The target is arsenate reductase (glutaredoxin) from Alphaproteobacteria.

Target sequence: MIIIYHNNRCSKSRHCLDLLKESKSDYKIIEYLKDELSTYAIKDIINKLEGNIKDVIRVNEKEIKGLKVDLENKDAIVDMISMYKICLQRPIIYVNKKYVICRPPEKVLQFIKK

Starting antibody Fv, with the heavy chain (HC) and light chain (LC) each numbered sequentially: VH: QVQLKESGPGLVAPSQSLSITCTVSGFSLDIRVVNWVRQPPGKGLEWLGMIGPFGLTGYNSALKSRLSISKDNSKSQVFLKMNSLHTDDTARYYCARADFFALDYWGQGTTLTVSS VL: DIQMTQSPASLSASVGETVTITCRASGNADGSLAWYQQKQGKSPQLLVYYASDNADGVPSRFSGSGSGTQYSLKINSLQPEDFGSYYCQHSLGPELTFGGGTKLEIK

Structure prediction before any mutation:
Amino acid sequence: MIIIYHNNRCSKSRHCLDLLKESKSDYKIIEYLKDELSTYAIKDIINKLEGNIKDVIRVNEKEIKGLKVDLENKDAIVDMISMYKICLQRPIIYVNKKYVICRPPEKVLQFIKK
Amino acid sequence: QVQLKESGPGLVAPSQSLSITCTVSGFSLDIRVVNWVRQPPGKGLEWLGMIGPFGLTGYNSALKSRLSISKDNSKSQVFLKMNSLHTDDTARYYCARADFFALDYWGQGTTLTVSS
Amino acid sequence: DIQMTQSPASLSASVGETVTITCRASGNADGSLAWYQQKQGKSPQLLVYYASDNADGVPSRFSGSGSGTQYSLKINSLQPEDFGSYYCQHSLGPELTFGGGTKLEIK
Repeated sequence: MIIIYHNNRCSKSRHCLDLLKESKSDYKIIEYLKDELSTYAIKDIINKLEGNIKDVIRVNEKEIKGLKVDLENKDAIVDMISMYKICLQRPIIYVNKKYVICRPPEKVLQFIKK
Repeated sequence: QVQLKESGPGLVAPSQSLSITCTVSGFSLDIRVVNWVRQPPGKGLEWLGMIGPFGLTGYNSALKSRLSISKDNSKSQVFLKMNSLHTDDTARYYCARADFFALDYWGQGTTLTVSS
Repeated sequence: DIQMTQSPASLSASVGETVTITCRASGNADGSLAWYQQKQGKSPQLLVYYASDNADGVPSRFSGSGSGTQYSLKINSLQPEDFGSYYCQHSLGPELTFGGGTKLEIK
């Protein structure tokens, strides 16, 4: 079971979902901007993320000038996403008990069943 | 049921400080963002700032030098402090819960009048 | 920071009519826009979030639309209880700016 955190307004998110649809893997779609994305879910993403936790933020640090956020601090990242849900990077998949940012979208191919 | 209730001094002299308390119930400040918004008489809504579950704050840049938002999660209270009050700060002050990109529950508001 | 230009500032319409209120953002808001209704003497209430999704309990005669810099709230078959003020708000950040508001009066 692969879970995709999806934004249909994002071309890379749609591409990743299309690759899942073409696969033999079971998947579930979470449209996190329409469904409730709780602080607990955000914490889970950050705690189990493969890679650098600051990559979970899609907005440039320079663009968030009124909010001096330490992007090496997990609590600050959780607060930032809780305050600005649009800034969550997408798509993100949950697979093998880990979260993976699929940028580029083809990164999902490493986890699908043939 | 989700509720927010503001309480404040009502009337304050210019140059003094404002302190308003937002008391919440039906949700936890550990997991929800709370915003502050004001509305001068006969005018529109003005966003003041917000505070996240772990205490990160964001402020209206025009007012930032005079604003402070804090909270006490164990008391279910969020605090708005504003220094150096002007008569232009006369308004109804609201706290509101943020969820879904939006302010889904609002308090009834409390009126502040800044007058000598 | 993103500024919101809301129009019209005031609007008169009859019961049963359809009205449209618009908000223009000074930059791409990426769908991060909400609409609120405020009846006279009351707190604002959420109508629409994420540009087009109705909040719980909001009648289907209210509909939001738009993308990029242009957003609209449409009220079909206007009812007596719909008069009041309407506000848009973006949530992209860092400030969560409101539009100037639209006062809707029933003729």

All structures and changes in binding described here come from computation, and none has been measured.

The first variant is LC S52R, in CDR-L2, where the serine only grazes target R9. The change is expected to make no real difference. The arginine puts its positive charge near that of R9, and LC Y50 loses its hydrogen bond to target N7. Neither seems to cost much, perhaps because this spot lies at the edge of the interface. The starting design remains the incumbent.

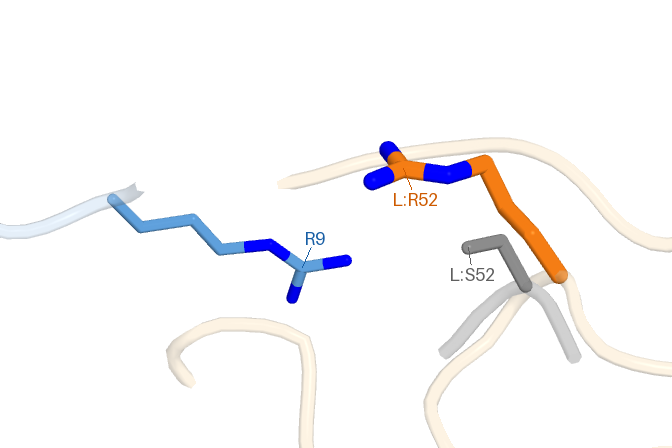
LC S52R beside target R9, with the old side chain in gray, the new one in orange and target residues in blue. In every panel, a dashed line is a polar contact in that particular model; a bond that most other predictions lack is treated as absent in the text.

The next variant combines HC G55L, HC L56Y and LC D30L. In CDR-H2, both G55 and L56 form backbone hydrogen bonds to target D79, and the leucine rests against target V69, D79, M80 and M83. LC D30 lightly touches target R9, R58, I86 and R90. Together the changes are expected to hurt badly, and the model cannot place the antibody with confidence. Extra bulk in a closely fitted loop is a plausible cause, though no single change can be blamed.

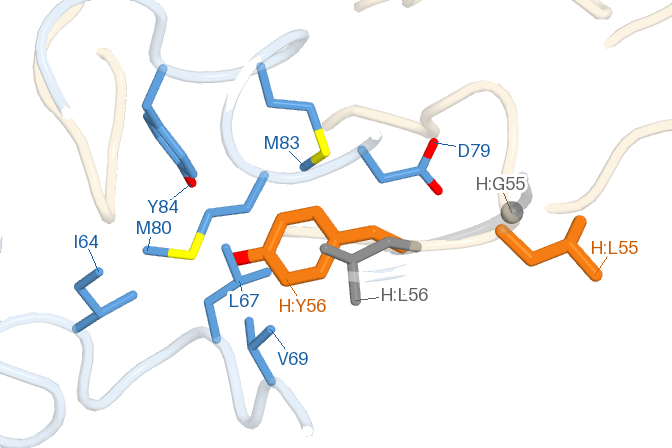
HC L56Y and G55L, overlaid on the incumbent's pose near target V69, D79, M80 and M83.

HC F100Y adds a hydroxyl to a CDR-H3 ring that lies against target E36. Predicted binding stays about level. The tyrosine hydrogen bonds to the backbone of target Y32, makes a backbone hydrogen bond to K85, and packs against E36, L37 and K85. Meanwhile HC I31, P53 and F101 lose packing against target T39, S82 and I86, respectively, so gains and losses may cancel.

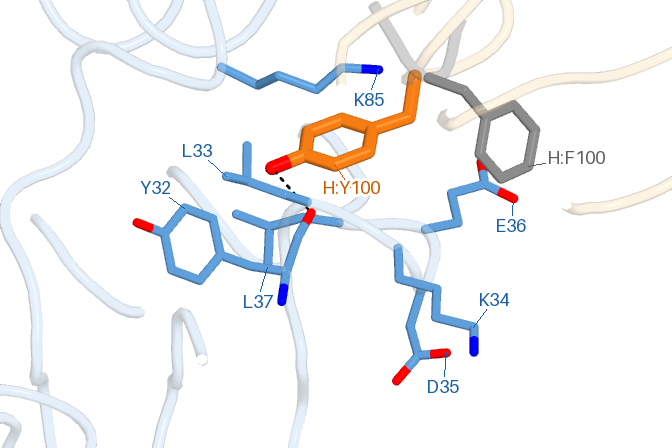
HC F100Y among target residues Y32 to L37 and K85.

LC D30E lengthens the CDR-L1 aspartate that skims target R9, R58, I86 and R90. This is expected to help, and the variant becomes the incumbent. The glutamate forms a salt bridge with target R58. The charge is the same as before, so the likely benefit is reach: an extra methylene brings the carboxylate within pairing distance of the arginine.

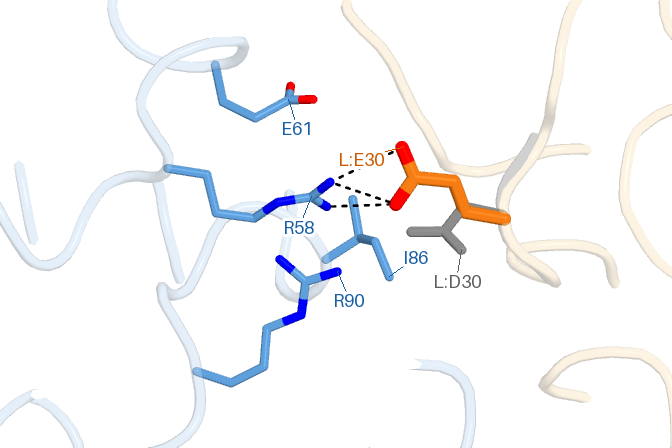
LC D30E with target R58, E61, I86 and R90.

In the same loop, LC S32R replaces a serine in slight contact with target I86. The change is expected to hurt a great deal. The arginine finds no stable partner, LC E30 loses its salt bridge to target R58, and LC L92 comes away from target I86. A long, positive side chain here probably disturbs how the neighboring residues sit.

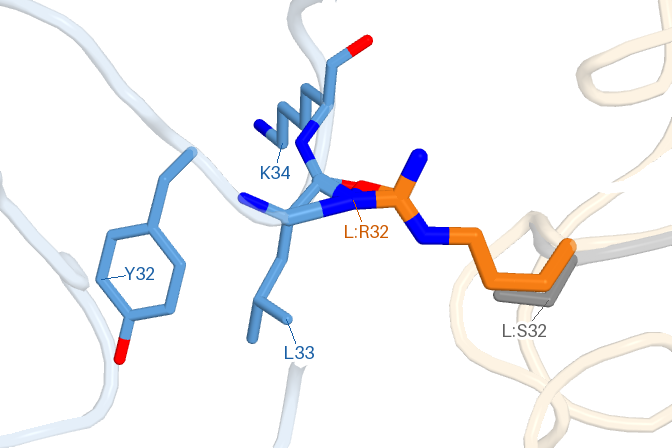
LC S32R near target Y32, L33 and K34, with the incumbent overlaid on the variant's pose.

Another variant brings together HC L56Q, HC F101Q and LC E30W. HC L56 covers target V69, D79 and M83, HC F101 lies against target L33, K85 and I86, and LC E30 pairs with target R58. The set is expected to hurt severely, and no reliable binding pose emerges. It makes hydrophobic contact residues polar while removing the acid that paired with R58, and any of these could contribute.

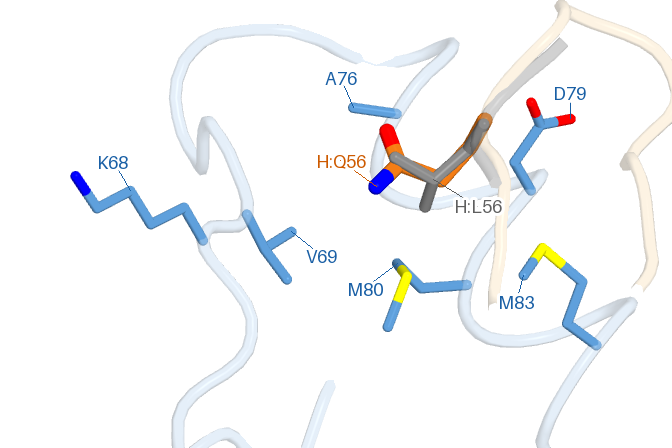
HC L56Q with target K68, V69, D79, M80 and M83.

HC R32N, HC L56R and LC E30L come next. HC R32 forms a salt bridge with target E36, HC L56 sits on the patch around target M83, and LC E30 is bridged to target R58. Here too the changes are expected to hurt greatly. HC R56 keeps its backbone bond to target D79, packs against D79, M80 and M83, and hydrogen bonds to the backbone of K68. However, HC N32 has no lasting contact, and LC L30 merely brushes target R9 and I86. The lost salt bridges may outweigh what is gained, though the arginine could also be at fault.

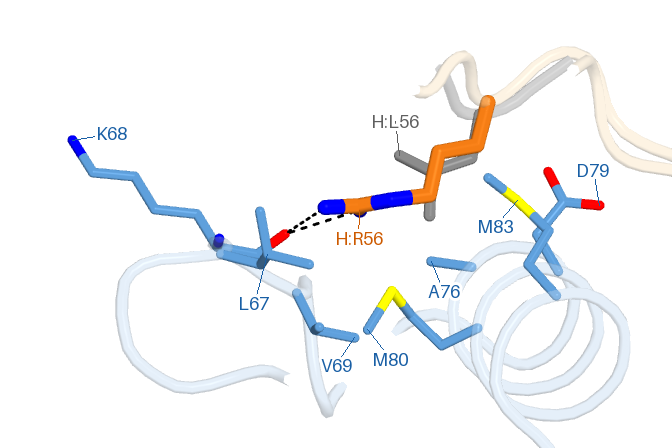
HC L56R with target K68, V69, D79, M80 and M83.

HC F54E changes a CDR-H2 phenylalanine that packs against target K43, D75, V78 and D79, with a backbone hydrogen bond to D79. On its own, it is expected to hurt sharply. The glutamate keeps the backbone bond and gains a salt bridge with target K43, but it also sits close to the negative charge of D75. Repulsion and the loss of a nonpolar cover for V78 probably cost more than the new pair returns. A charge has to suit all of its neighbors.

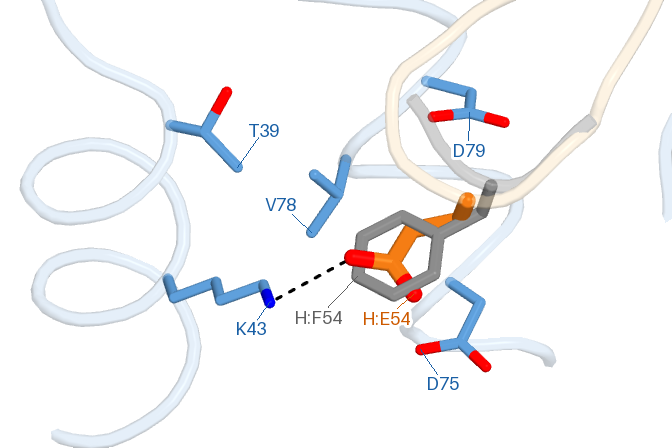
HC F54E with target T39, K43, D75, V78 and D79.

The following variant carries HC M50W, G52I and G55H, all in CDR-H2. The methionine lies against target M83 and Y84, G52 just reaches target D79 and M83, and G55 makes its backbone bond to D79. The combination is expected to hurt heavily, and the model settles on no dependable pose. Every replacement is larger, which suggests crowding. Glycine also permits backbone angles that other residues adopt poorly, so the loop's shape may suffer.

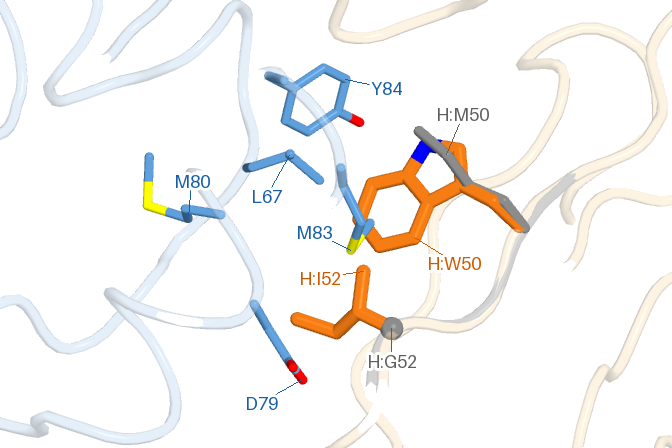
HC M50W and G52I, overlaid on the incumbent's pose near target D79, M80, M83 and Y84.

LC S52D puts an acid in place of a serine that has no consistent target contact in the incumbent. It is expected neither to help nor to hurt. The aspartate forms salt bridges with target R9 and K34, and LC Y49 now packs against K34 and hydrogen bonds to its backbone. These contacts look favorable and do not explain the flat result. Possibly water competes too well for charges this exposed.

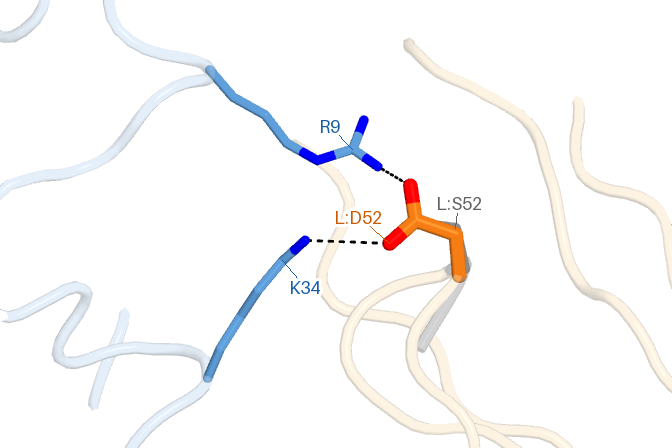
LC S52D with target R9 and K34.

HC F54L swaps the ring lying on target K43, D75, V78 and D79 for a smaller aliphatic group. Little change in binding is expected. Leucine keeps the same partners and the backbone bond to D79, while HC P53 gains packing against target T39. Set beside the glutamate result, this suggests that the position needs nonpolar bulk but not necessarily an aromatic ring.

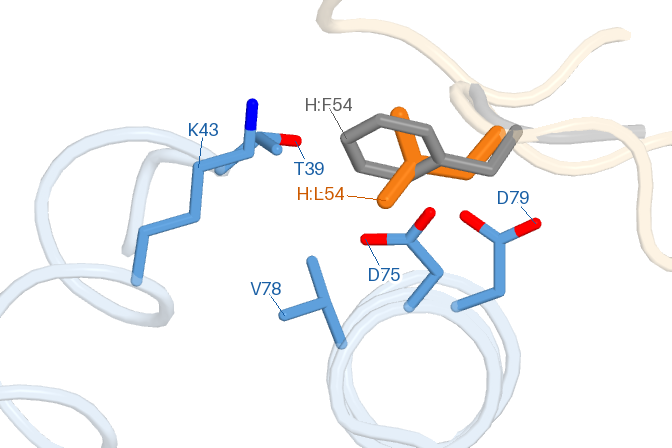
HC F54L with target T39, K43, D75, V78 and D79.

HC F100Y is now tried on the incumbent carrying LC E30, where the phenylalanine rests against target K34, D35 and E36. Again the expected effect is negligible. Tyrosine preserves that packing and adds a hydrogen bond to the backbone of target D35. The hydroxyl's partner differs from the earlier model, hinting that it has no strongly preferred site.

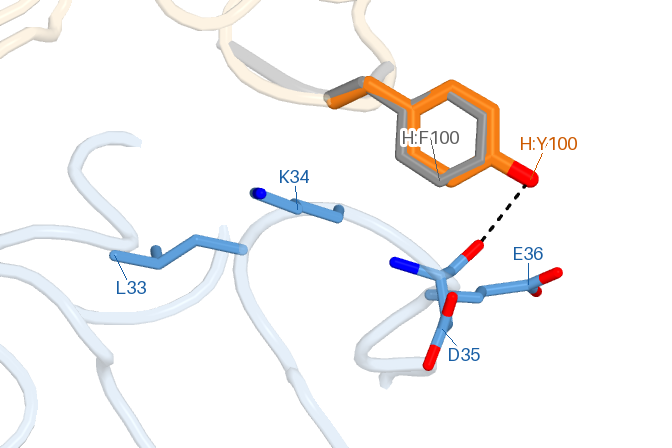
HC F100Y with target L33, K34, D35 and E36.

HC G58L, LC Y50P and LC S91R are made together. HC G58 grazes target M83, and LC S91 grazes target Y84. LC Y50 hydrogen bonds to target N7 and packs against R9, L33 and K34. This variant is expected to hurt markedly, and its position on the target is uncertain. Proline removes a broad aromatic contact and constrains the backbone, while the other changes add bulk where space may be scarce. Their effects cannot be separated.

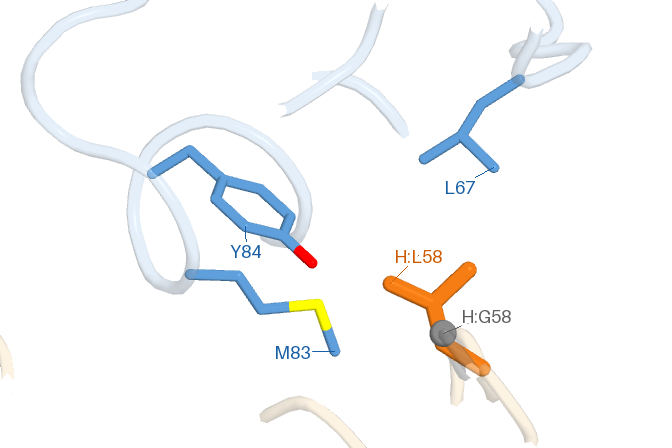
HC G58L with target L67, M83 and Y84.

The next set is HC I31D, HC A98Q and LC L92I. HC I31 packs against target T39 and makes a backbone hydrogen bond to it, HC A98 has no regular contact, and LC L92 leans on target I86. These changes are expected to help, and all are carried into a new incumbent. HC D31 keeps the backbone bond without the packing, LC I92 stays on I86, and HC Q98 reaches the backbone of target M83 with a hydrogen bond. That new bond is an appealing explanation, but no variant tests the glutamine alone.

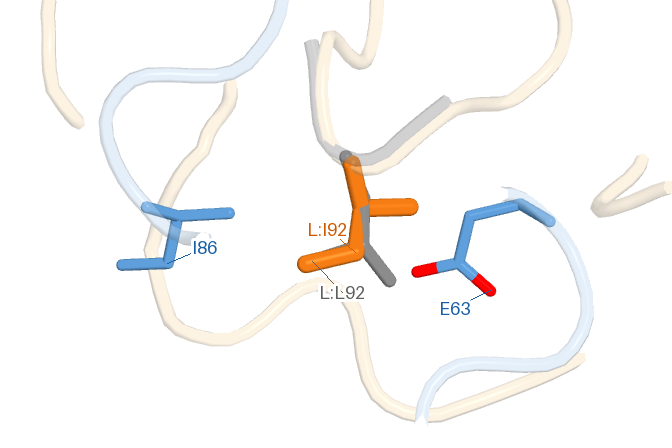
LC L92I with target E63 and I86.

HC T57A and HC F100N are then combined with LC I92L, a return to leucine. HC T57 barely meets target L67 and M83, HC F100 lies along target K34, D35 and E36, and LC I92 touches target I86. The expected result is essentially no change, so the incumbent stays. HC A57 remains marginal, HC N100 trades the ring's packing for a hydrogen bond to target K85, and LC L92 keeps I86 while adding a backbone bond to target K65. HC D99 ends up near the like charge of target E36. Position 100 appears able to do without a ring, at least in this combination.

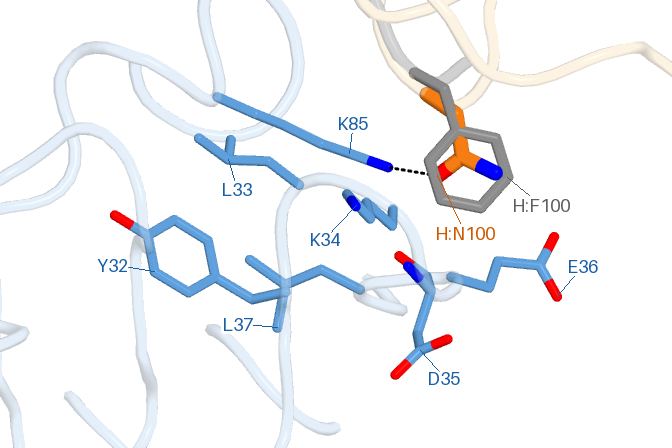
HC F100N among target residues Y32 to L37 and K85.

HC L56E, D99E and F100L make up another variant. L56 covers target V69, D79 and M83, D99 forms a salt bridge with target K85, and F100 packs along target K34 to E36. Together they are expected to hurt substantially, with no trustworthy pose to inspect. An acid at HC 56 would face nonpolar side chains and the negative D79, which makes it a reasonable suspect, although the CDR-H3 changes may share the blame.

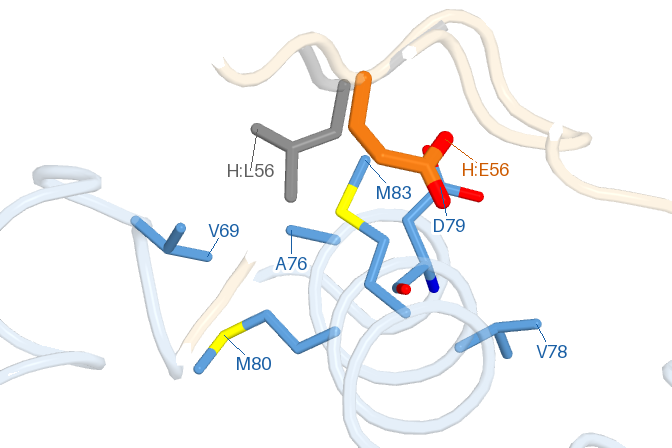
HC L56E, overlaid on the incumbent's pose near target V69, D79, M80 and M83.

HC T57D, F100N and F101D are tried next. T57 is in slight contact with target L67 and M83, F100 lies on target K34 to E36, and F101 packs against target L33, K85 and I86. The set is expected to help, and it becomes the incumbent. HC D57 still hardly touches the target, and HC N100 hydrogen bonds to target K85. HC D101 packs against target Y84 and K85 and hydrogen bonds to the backbone of K85 and I86. Elsewhere, contacts with target T39 rearrange, and HC D99 loses its salt bridge to K85.

Carboxylates are good acceptors for backbone NH groups, so HC D101 may drive the gain. The earlier neutral variant containing F100N fits that reading, but neither aspartate is tested alone.

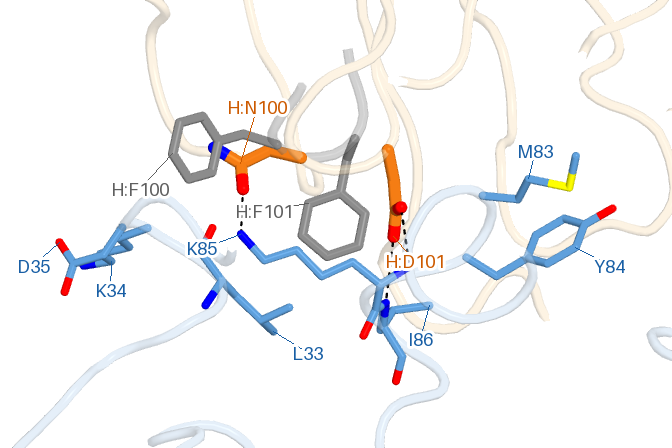
HC F101D and F100N with target L33, K34, D35, Y84, K85 and I86.

LC S52Q replaces a serine that now hydrogen bonds to target R9. Binding is expected to remain much the same. The glutamine packs against R9 in place of that bond. With arginine, aspartate and glutamine all making little difference, this position seems to contribute little, and the serine stays.

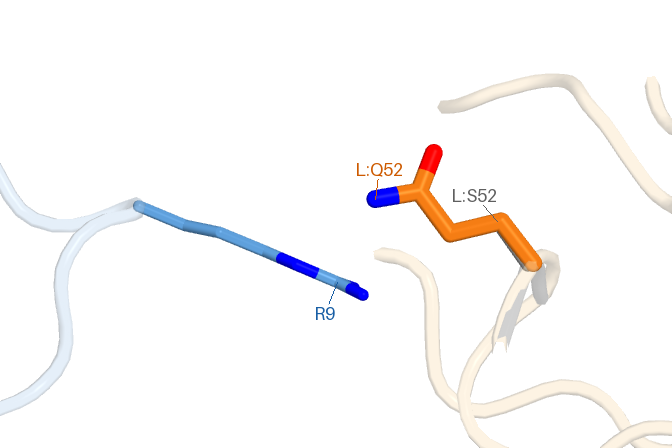
LC S52Q beside target R9.

The best design overall carries HC I31D, T57D, A98Q, F100N and F101D, along with LC D30E and L92I. It is predicted to bind far better than the starting antibody, and its interface is modelled with confidence.

Final design: VH: QVQLKESGPGLVAPSQSLSITCTVSGFSLDDRVVNWVRQPPGKGLEWLGMIGPFGLDGYNSALKSRLSISKDNSKSQVFLKMNSLHTDDTARYYCARQDNDALDYWGQGTTLTVSS VL: DIQMTQSPASLSASVGETVTITCRASGNAEGSLAWYQQKQGKSPQLLVYYASDNADGVPSRFSGSGSGTQYSLKINSLQPEDFGSYYCQHSIGPELTFGGGTKLEIK

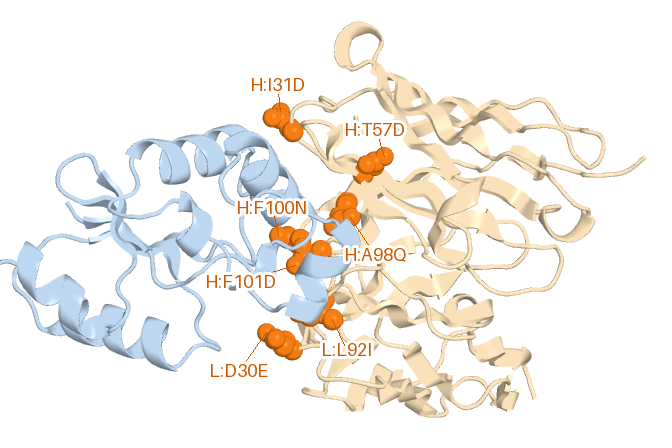
The whole final complex, with the target in pale blue, the antibody in pale orange and the side chains that differ from the start as orange spheres.

The predictions favor an interface anchored on target D79 to I86. HC F54, G55 and L56 form backbone hydrogen bonds to D79, while HC V33, M50 and L56 cover M83. HC 54 needs a nonpolar side chain, either phenylalanine or leucine. Leucine at HC 56 and the glycines at HC 52, 55 and 58 are safest kept, since every variant replacing them is expected to hurt, though always in company with other changes.

In CDR-H3, the models favor polar residues, with Q98 and D101 bonding to the target backbone at M83, K85 and I86, and N100 bonding to K85. Farther out, they favor a glutamate at LC 30 to reach target R58, and they retain HC R32 opposite target E36 and LC Y50 against target L33. LC 52 tolerates varied side chains with no predicted reward.

The changes to avoid are an acid at HC 54 beside target D75, an arginine in place of the small LC S32, and probably extra bulk in CDR-H2. A new salt bridge is no guarantee of better predicted binding: it appears to pay only when the surrounding charges and packing also suit it.